A nanobody against bacterial NADH-quinone oxidoreductase subunit E

The starting design is a nanobody that sits against helices, a strand and a loop near the C-terminus of its target, bacterial NADH-quinone oxidoreductase subunit E. All structures and binding outcomes here come from computation, not experiment.

Target: MAEVAFNDKARKEAEALFARYPRKVNALLPVLHLAQRENGGWLPPGWDAYVAELCETTLNHVRGVITFYNMYRDTAPGKHHIMVCTCLPCGLCGGAEVLEHLEHRLGIHPGNTTPDGLFSLEEVQCLAACDKAPLMVVNDGVPEQVTLDQIDTWIDQTRAKGA

Starting design: QVQLVESGGGLVQAGGSLRLSCAASGITSHNPLDAWYRQDPGKQRALVARIDSEGITKYDDSVKGRFTISRDNAKNTVHLQMNSLKPEDTAVYYCNAFDDDEFRNYWGQGTQVTVSS

Predicted structure:
Amino acid sequence: MAEVAFNDKARKEAEALFARYPRKVNALLPVLHLAQRENGGWLPPGWDAYVAELCETTLNHVRGVITFYNMYRDTAPGKHHIMVCTCLPCGLCGGAEVLEHLEHRLGIHPGNTTPDGLFSLEEVQCLAACDKAPLMVVNDGVPEQVTLDQIDTWIDQTRAKGA
Amino acid sequence: QVQLVESGGGLVQAGGSLRLSCAASGITSHNPLDAWYRQDPGKQRALVARIDSEGITKYDDSVKGRFTISRDNAKNTVHLQMNSLKPEDTAVYYCNAFDDDEFRNYWGQGTQVTVSS
Repeated sequence: MAEVAFNDKARKEAEALFARYPRKVNALLPVLHLAQRENGGWLPPGWDAYVAELCETTLNHVRGVITFYNMYRDTAPGKHHIMVCTCLPCGLCGGAEVLEHLEHRLGIHPGNTTPDGLFSLEEVQCLAACDKAPLMVVNDGVPEQVTLDQIDTWIDQTRAKGA
Repeated sequence: QVQLVESGGGLVQAGGSLRLSCAASGITSHNPLDAWYRQDPGKQRALVARIDSEGITKYDDSVKGRFTISRDNAKNTVHLQMNSLKPEDTAVYYCNAFDDDEFRNYWGQGTQVTVSS
């Protein structure tokens, strides 16, 4: 089990944030962002309470902020994190179709992870290759122009490997 | 580095046959998806045939029964046997390899197929 606490470096960053504001609660958003960064892009169980304690506010306040702002994630990314570009040019050139196909095929909406933990899905803007839409990136790979057949083949083979 | 080299294109009379070959080097994927695409002037590339790592094939409806895609794993080659060719089959044909381990597409440079009436 990972410890619910900032390491020494992140703790110093949090202290610097608190020093910039009249009250610790005023640093809630920057501290949540720091917590998310330090946990691999999401807020694991217990981190809402930890941030509430650090910022001297209530758990319900922190939970409300997490659910209100779309930049905070309270679910772990899947082993294969899928990003689909839906900026206006990409969306008009097949990006929206790719996203809808993935939602259907995986049974999840963007921002979520499949129950088996294999896949997560995210909409993104501008992958710097909009002229090659529709674009999809897996994890830290390169943006690729893809067809629905390639996507289905990849999903089926990835599930078969159990990886 | 991955390289795909097509061969076998050319000029043929209607009703004739051609066999396209695609030699691949540098691919390390365990589960490749290989394909042939065609491109008409002013249009996007369109799938003609594909074969997955288990040998399961799919074809565009316009070529079913006339074209056959196959893979020779020992030689790292993919073939497209094109029979009963029609003038409508005239296009540039591209070899494509999709590497699912790297989530990457690779393309050949294309080979011209011209079918005269």

Numbering runs sequentially along each chain, with no antibody scheme, and all mutations are in the nanobody. From its CDR3, Phe103 lies among target Met136, Val138, Glu144, Val146 and Trp154, while Phe98 rests on target Gln150 and Trp154. Binder Asn105 hydrogen-bonds to target Glu144, Gln145 and Gln150, and CDR1 leans on the nearby helix. Salt bridges join binder Asp101 to target Lys161, binder Arg104 to target Glu144, and CDR2 residues Arg50 and Lys58 to target Asp149. Each mutant is made from and compared with the parent sequence, the best design so far.

The first mutant combines S53D and F98L. Ser53 in CDR2 only grazes target Gln157, whereas Phe98 lies against target Gln150 and Trp154. Predicted binding is greatly reduced, and both mutations are discarded. The model finds no reliable pose. Leucine may be a poor substitute for an aromatic ring beside tryptophan, though the new charge at position 53 could also contribute.

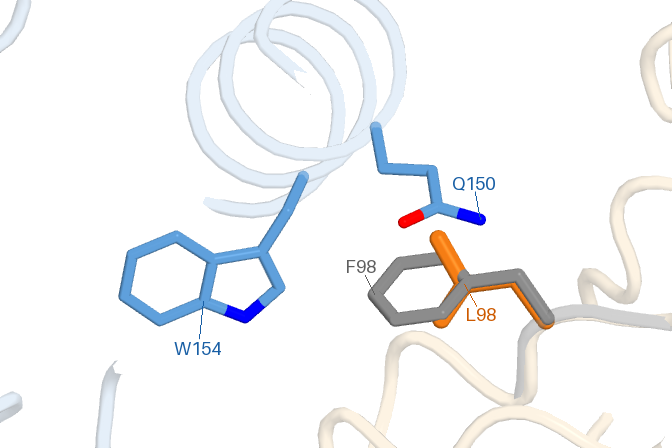
F98L is overlaid on the parent pose, with the old side chain gray, the new one orange, and target Gln150 and Trp154 blue. Each close-up shows one of several predicted models, with close polar atoms joined by dashes; the text follows the consensus of the predictions, so the two can differ.

D101E and R104T alter charged residues of CDR3. Asp101 pairs with target Lys161, and Arg104 touches target Val142 while pairing with Glu144. This mutant is expected to be a weaker binder and is set aside. Its placement is uncertain. Glutamate keeps the negative charge, so threonine's loss of arginine's charge and reach is the likelier cause.

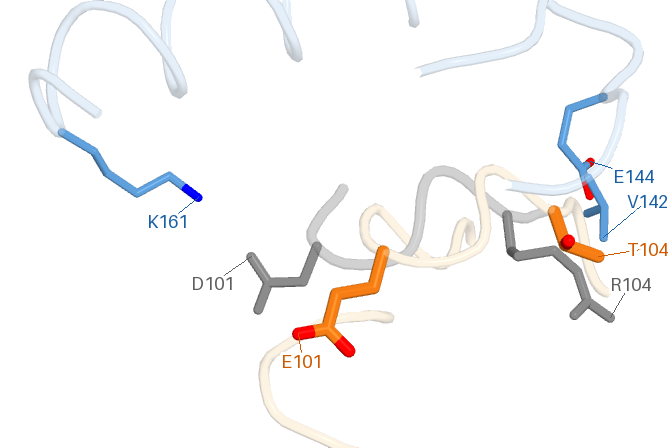
R104T and D101E are overlaid on the parent pose beside target Val142, Glu144 and Lys161.

L33H replaces a CDR1 leucine resting on target Gln150 and Thr153, and R104A replaces the partner of target Glu144. By the model, the mutant is less likely to bind, so the parent sequence stays. No dependable pose emerges. A missing salt bridge is again plausible, although the histidine's effect cannot be separated from it.

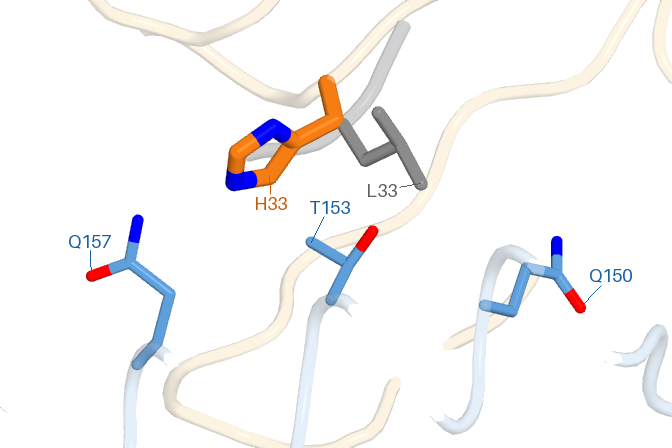
L33H is shown with target Gln150, Thr153 and Gln157.

N31G, R50N and F103E span all three CDRs. Asn31 touches target Gln157, Arg50 pairs with target Asp149, and Phe103 covers the patch around target Val138 and Trp154. Predicted binding is sharply reduced, and none is kept. The model cannot place this mutant with confidence. Burying a carboxylate among nonpolar groups is probably costly, and asparagine cannot supply arginine's charge.

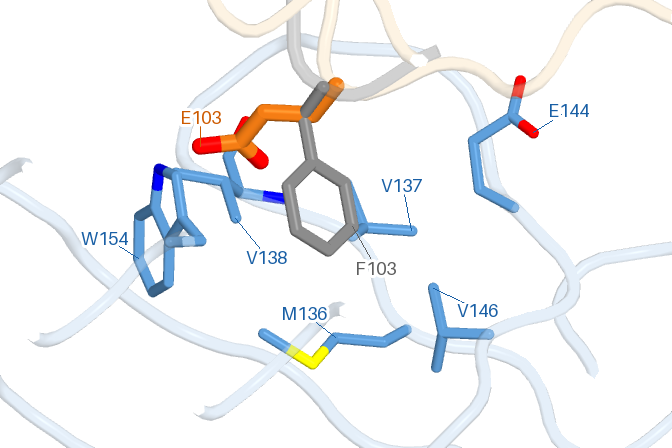
F103E is overlaid on the parent pose among target Met136, Val138, Glu144, Val146 and Trp154.

S53T changes the serine that brushes target Gln157, and R104E changes the arginine lying along target Val142 and Glu144. The result is expected to be a much weaker binder and is dropped. Its contacts are unresolved, but glutamate would probably repel target Glu144. That would fit a larger loss than in the mutants with neutral residues at position 104.

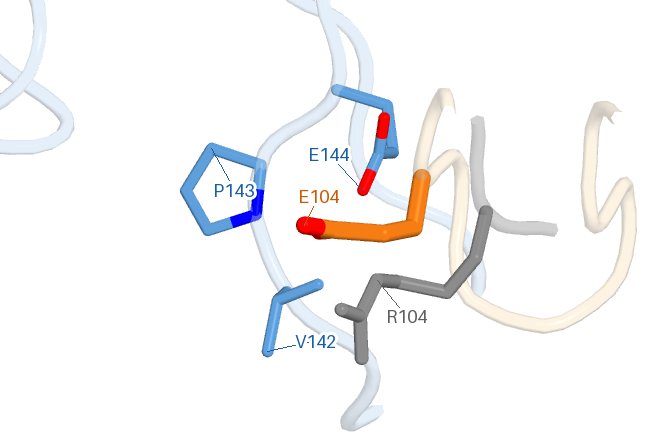
R104E is overlaid on the parent pose near target Val142, Pro143 and Glu144.

L33F and F103M exchange hydrophobic side chains, where Leu33 meets target Gln150 and Thr153 and Phe103 meets the nonpolar patch. The model makes this mutant far less likely to bind, and it is not retained. It has no well-defined pose. Shape may matter as well as hydrophobicity, since phenylalanine is bulkier than leucine and methionine has no flat face.

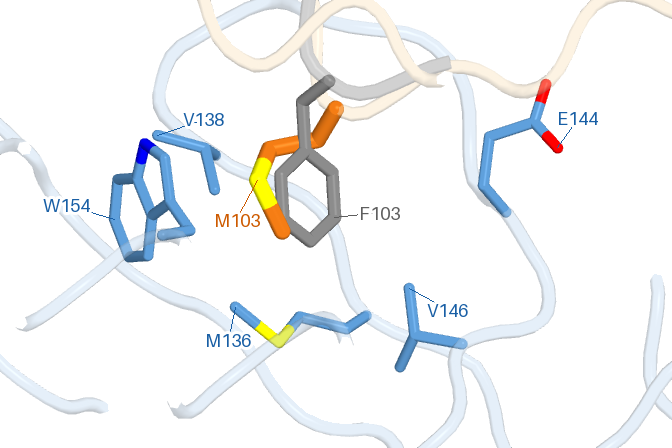
F103M is shown among target Met136, Val138, Glu144, Val146 and Trp154.

H30S and P32I in CDR1 come with D100L in CDR3. His30 and Pro32 make no lasting contact, and Asp100 only skims target Trp154, Gln157 and Lys161. Predicted binding is greatly improved, and all three enter the parent sequence. Leu100 now lies against target Thr153 and Trp154. Binder Asn31 gains a hydrogen bond to target Gln157, and framework Tyr37 touches and hydrogen-bonds to target Thr147, while Leu33 leaves target Gln150. Leucine probably suits the tryptophan surface better than a carboxylate does, but the CDR1 mutations may also help by reshaping their loop.

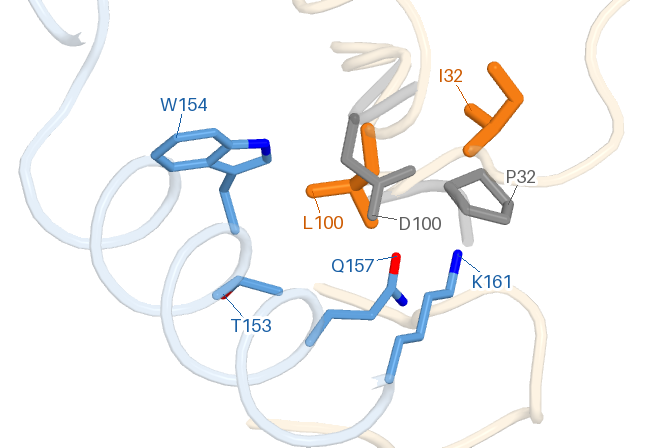
D100L and P32I are shown with target Thr153, Trp154, Gln157 and Lys161.

R50P, L100T and D101N change the partner of target Asp149, the leucine on target Thr153 and Trp154, and the partner of target Lys161. A much weaker binder is expected, and the parent sequence stands. No pose is trustworthy. Lost charge pairs, a smaller nonpolar surface and backbone strain from proline could each contribute.

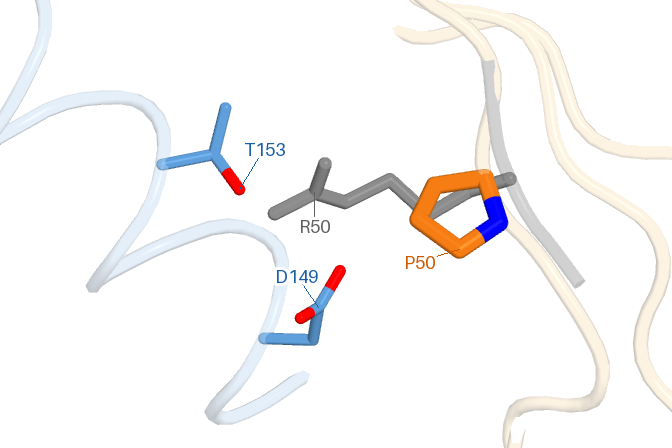
R50P is overlaid on the parent pose beside target Asp149 and Thr153.

D34H and N96T are tried together. Asp34 in CDR1 has no persistent contact, while Asn96 in CDR3 hydrogen-bonds to target Gln150. This mutant is more likely to bind, by the model, and becomes the parent sequence. His34 makes no regular contact either, and Thr96 only brushes Gln150. The gains lie elsewhere: binder Phe98 settles against target Trp154, Asn105 against target Glu144, and framework Trp107 hydrogen-bonds to the backbone of target Gln145. The mutations may let their neighbours seat better, as their own contacts do not explain the result.

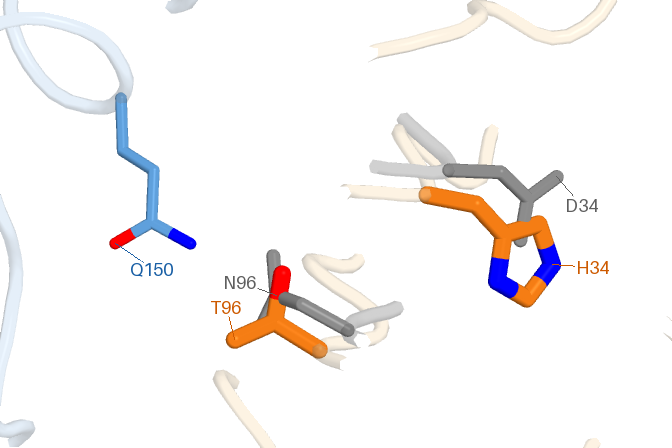
N96T and D34H are shown with target Gln150.

H34E, K58N and L100F follow. His34 has no steady partner, Lys58 pairs with target Asp149, and Leu100 now touches target Thr153, Trp154 and Gln157. Predicted binding is strongly reduced, and none carries forward. The pose is uncertain. The net charge shifts negative, which may be unwelcome near an acidic site, and phenylalanine may fit the helix less well than leucine.

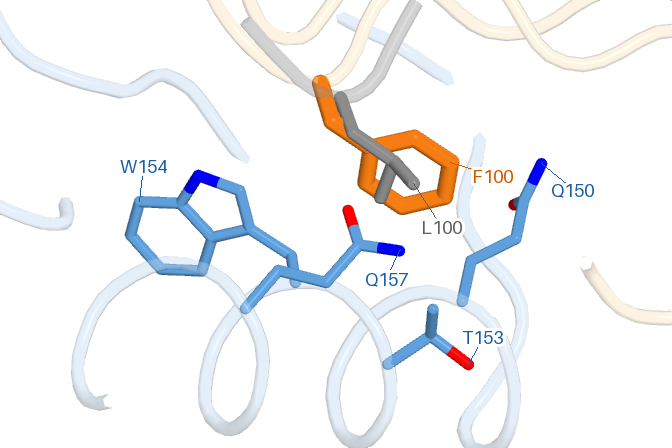
L100F is shown with target Gln150, Thr153, Trp154 and Gln157.

L33T and F103E replace the leucine on target Thr153 and the ring on the nonpolar patch. By the model, this mutant is far less likely to bind, and it is discarded. It finds no settled position. As in the earlier mutant with Glu103, stripping water from a charged group is a likely penalty.

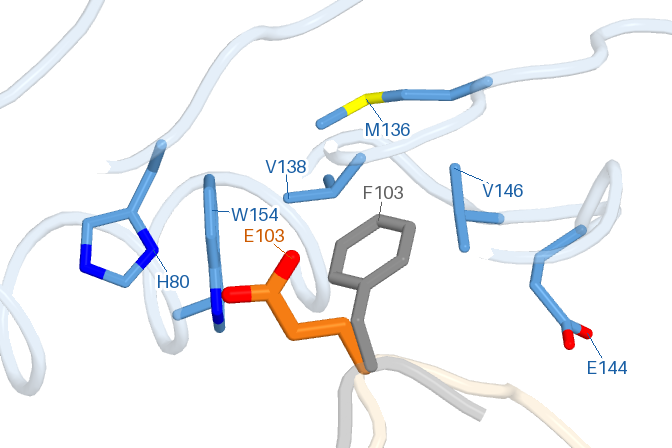
F103E is overlaid on the parent pose among target His80, Met136, Val138, Glu144, Val146 and Trp154.

R50S and K58I change both partners of target Asp149, while F103L changes the ring beside target Val138 and Trp154. The mutant is expected to be a far weaker binder and is not kept. Its contacts cannot be assigned. Leaving Asp149 unpaired could account for much of the loss, so the cost of leucine itself is unclear.

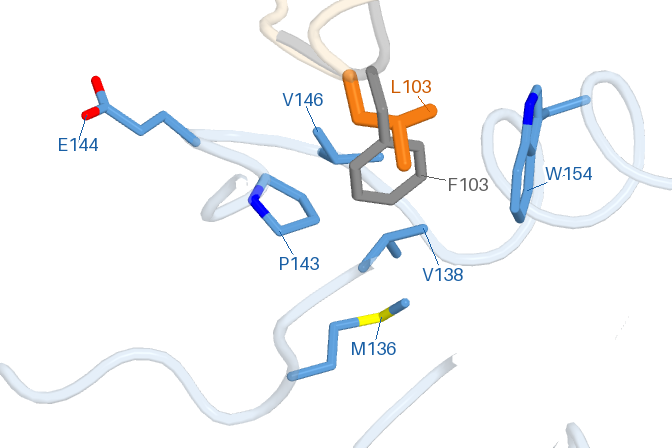
F103L is shown among target Met136, Val138, Glu144, Val146 and Trp154.

K58G replaces the lysine paired with target Asp149, and T96N returns asparagine to a position just touching target Gln150. Predicted binding is reduced, so Lys58 and Thr96 stay. Gly58 loses contact, and Asn96 recovers its hydrogen bond to Gln150. The contacts that binder Phe98, Asn105 and Trp107 gained with D34H and N96T disappear, although His34 remains. This suggests that they depend on Thr96, but the missing salt bridge may also explain the outcome.

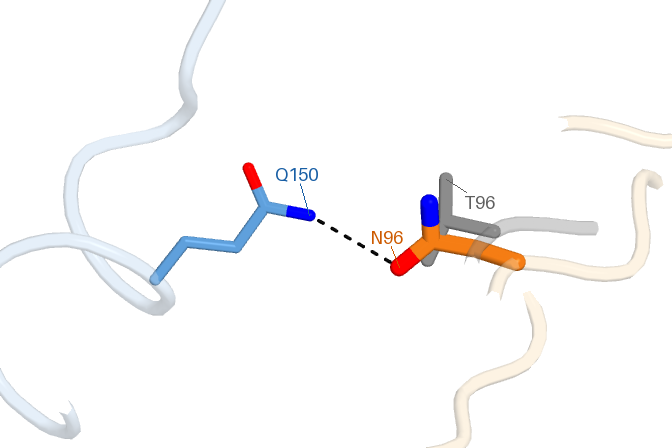
T96N is shown beside target Gln150.

N31Y, R50N and F98T alter, respectively, a hydrogen-bond partner of target Gln157, a charge partner of target Asp149, and the ring on target Gln150 and Trp154. The model rates binding as much less likely, and the mutant is dropped. No convincing pose is found. Threonine probably covers too little of the tryptophan, and the other mutations may disrupt polar contacts.

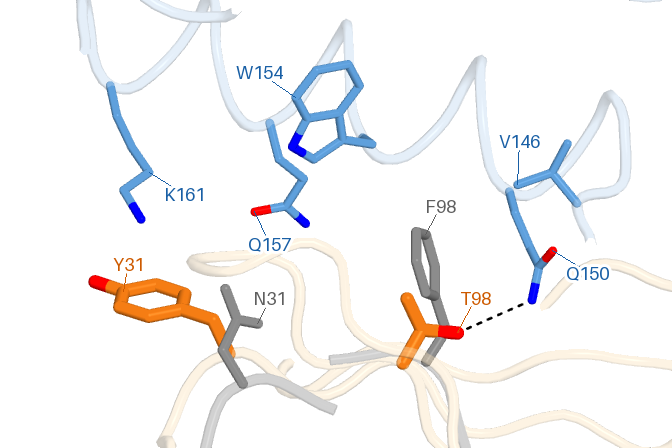
F98T and N31Y are shown with target Val146, Gln150, Trp154, Gln157 and Lys161.

R50L, L100I and F103Y change the arginine at target Asp149, the leucine along the target helix and the ring on the nonpolar patch. Predicted binding is greatly reduced, leaving the parent sequence in place. The arrangement is unresolved. The lost charge may be responsible, though isoleucine's branching and tyrosine's hydroxyl could also disturb close packing.

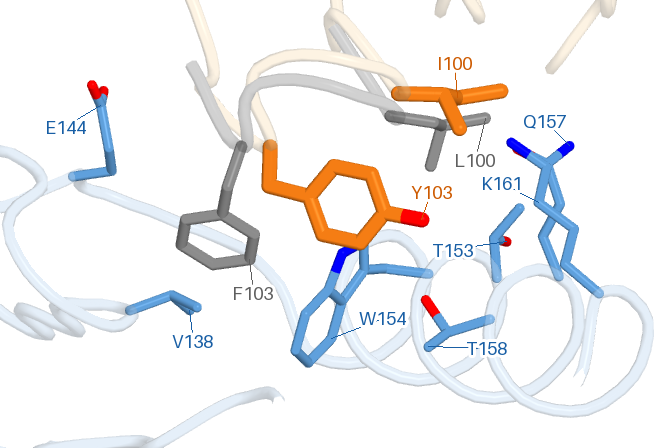
F103Y and L100I are overlaid on the parent pose near target Val138, Glu144, Thr153, Trp154 and Gln157.

N31E, L33Q and F103V replace the residues meeting target Gln157, Thr153 and the nonpolar patch. A much weaker binder is expected, and none is retained. Glu31 keeps the hydrogen bond to Gln157, and Gln33 adds one to Thr153, which gains contact with binder Arg50 but loses Leu100. Val103 reaches target Val138 and Trp154 but no longer Met136, Glu144 or Val146. The added hydrogen bond apparently cannot make up for a partly uncovered patch.

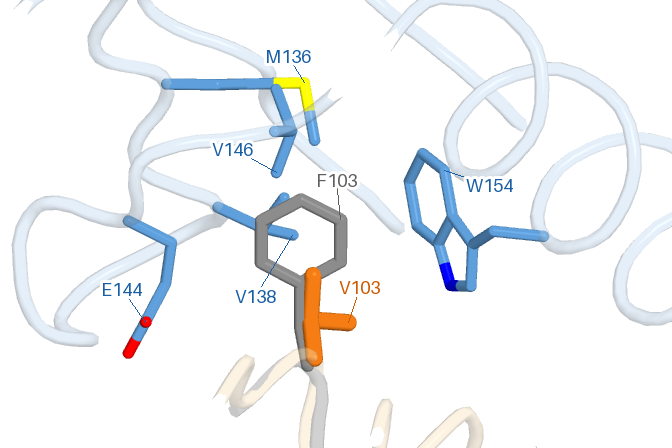
F103V is shown among target Met136, Val138, Glu144, Val146 and Trp154.

H34D restores aspartate where histidine has no lasting contact, and F103M again replaces the ring on the nonpolar patch. This mutant is far less likely to bind, by the model, and is set aside. Asp34 hydrogen-bonds to target Gln150. Met103 touches target Pro143 and Trp154 and forms a backbone hydrogen bond with Glu144, but leaves Met136, Val138 and Val146. Binder Phe98 and Arg104 gain packing on target Val146 and Glu144, respectively, while the Asn31 and Tyr37 hydrogen bonds and the Leu33 contact vanish. The interface seems to shift, and either mutation could be the cause.

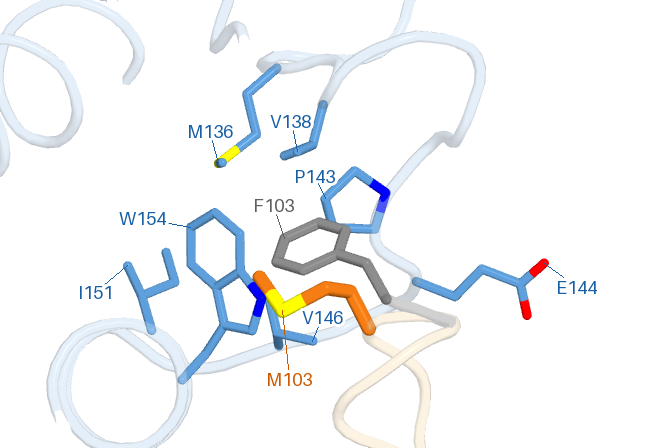
F103M is shown with target Met136, Val138, Pro143, Glu144, Val146 and Trp154.

The best design overall carries H30S, P32I, D34H, N96T and D100L. Its predicted binding is greatly improved over the start, and its interface is modelled with moderate confidence.

Final design: QVQLVESGGGLVQAGGSLRLSCAASGITSSNILHAWYRQDPGKQRALVARIDSEGITKYDDSVKGRFTISRDNAKNTVHLQMNSLKPEDTAVYYCTAFDLDEFRNYWGQGTQVTVSS

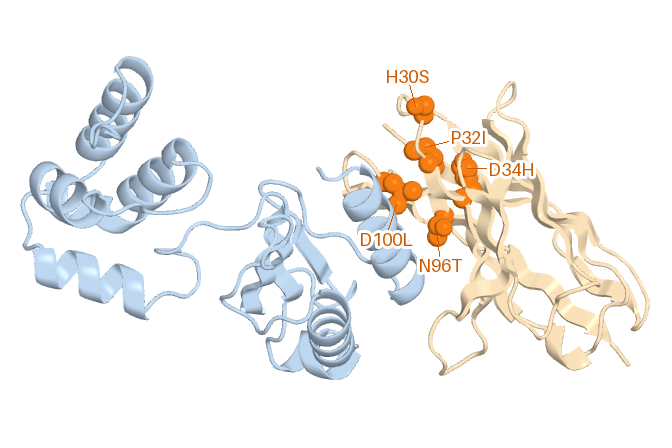
The final complex has the target pale blue and the binder pale orange, with side chains that differ from the start as orange spheres.

The predictions favor a binder with a closely fitted nonpolar centre around target Trp154. Phe103 covers the patch formed with target Met136, Val138 and Val146, Phe98 supplies another ring, and Leu100 and Leu33 lie along the helix. Around this centre they favor complementary charges: Arg50 and Lys58 for target Asp149, Arg104 for target Glu144, and Asp101 for target Lys161. Binder Asn31, Tyr37, Asn105 and Trp107 provide hydrogen bonds, while Ser30, Ile32, His34 and Thr96 may help indirectly.

The predictions disfavor charged, smaller or more flexible residues at position 103, and even tyrosine there appears only in a mutant expected to bind much more weakly. They also argue against removing the ring at 98, replacing Leu100, stripping positive charge from CDR2, or facing target Glu144 with an acid. Because every mutant carries several mutations, these preferences are inferred from combinations, and they are best supported where the pattern recurs, at binder positions 50, 103 and 104.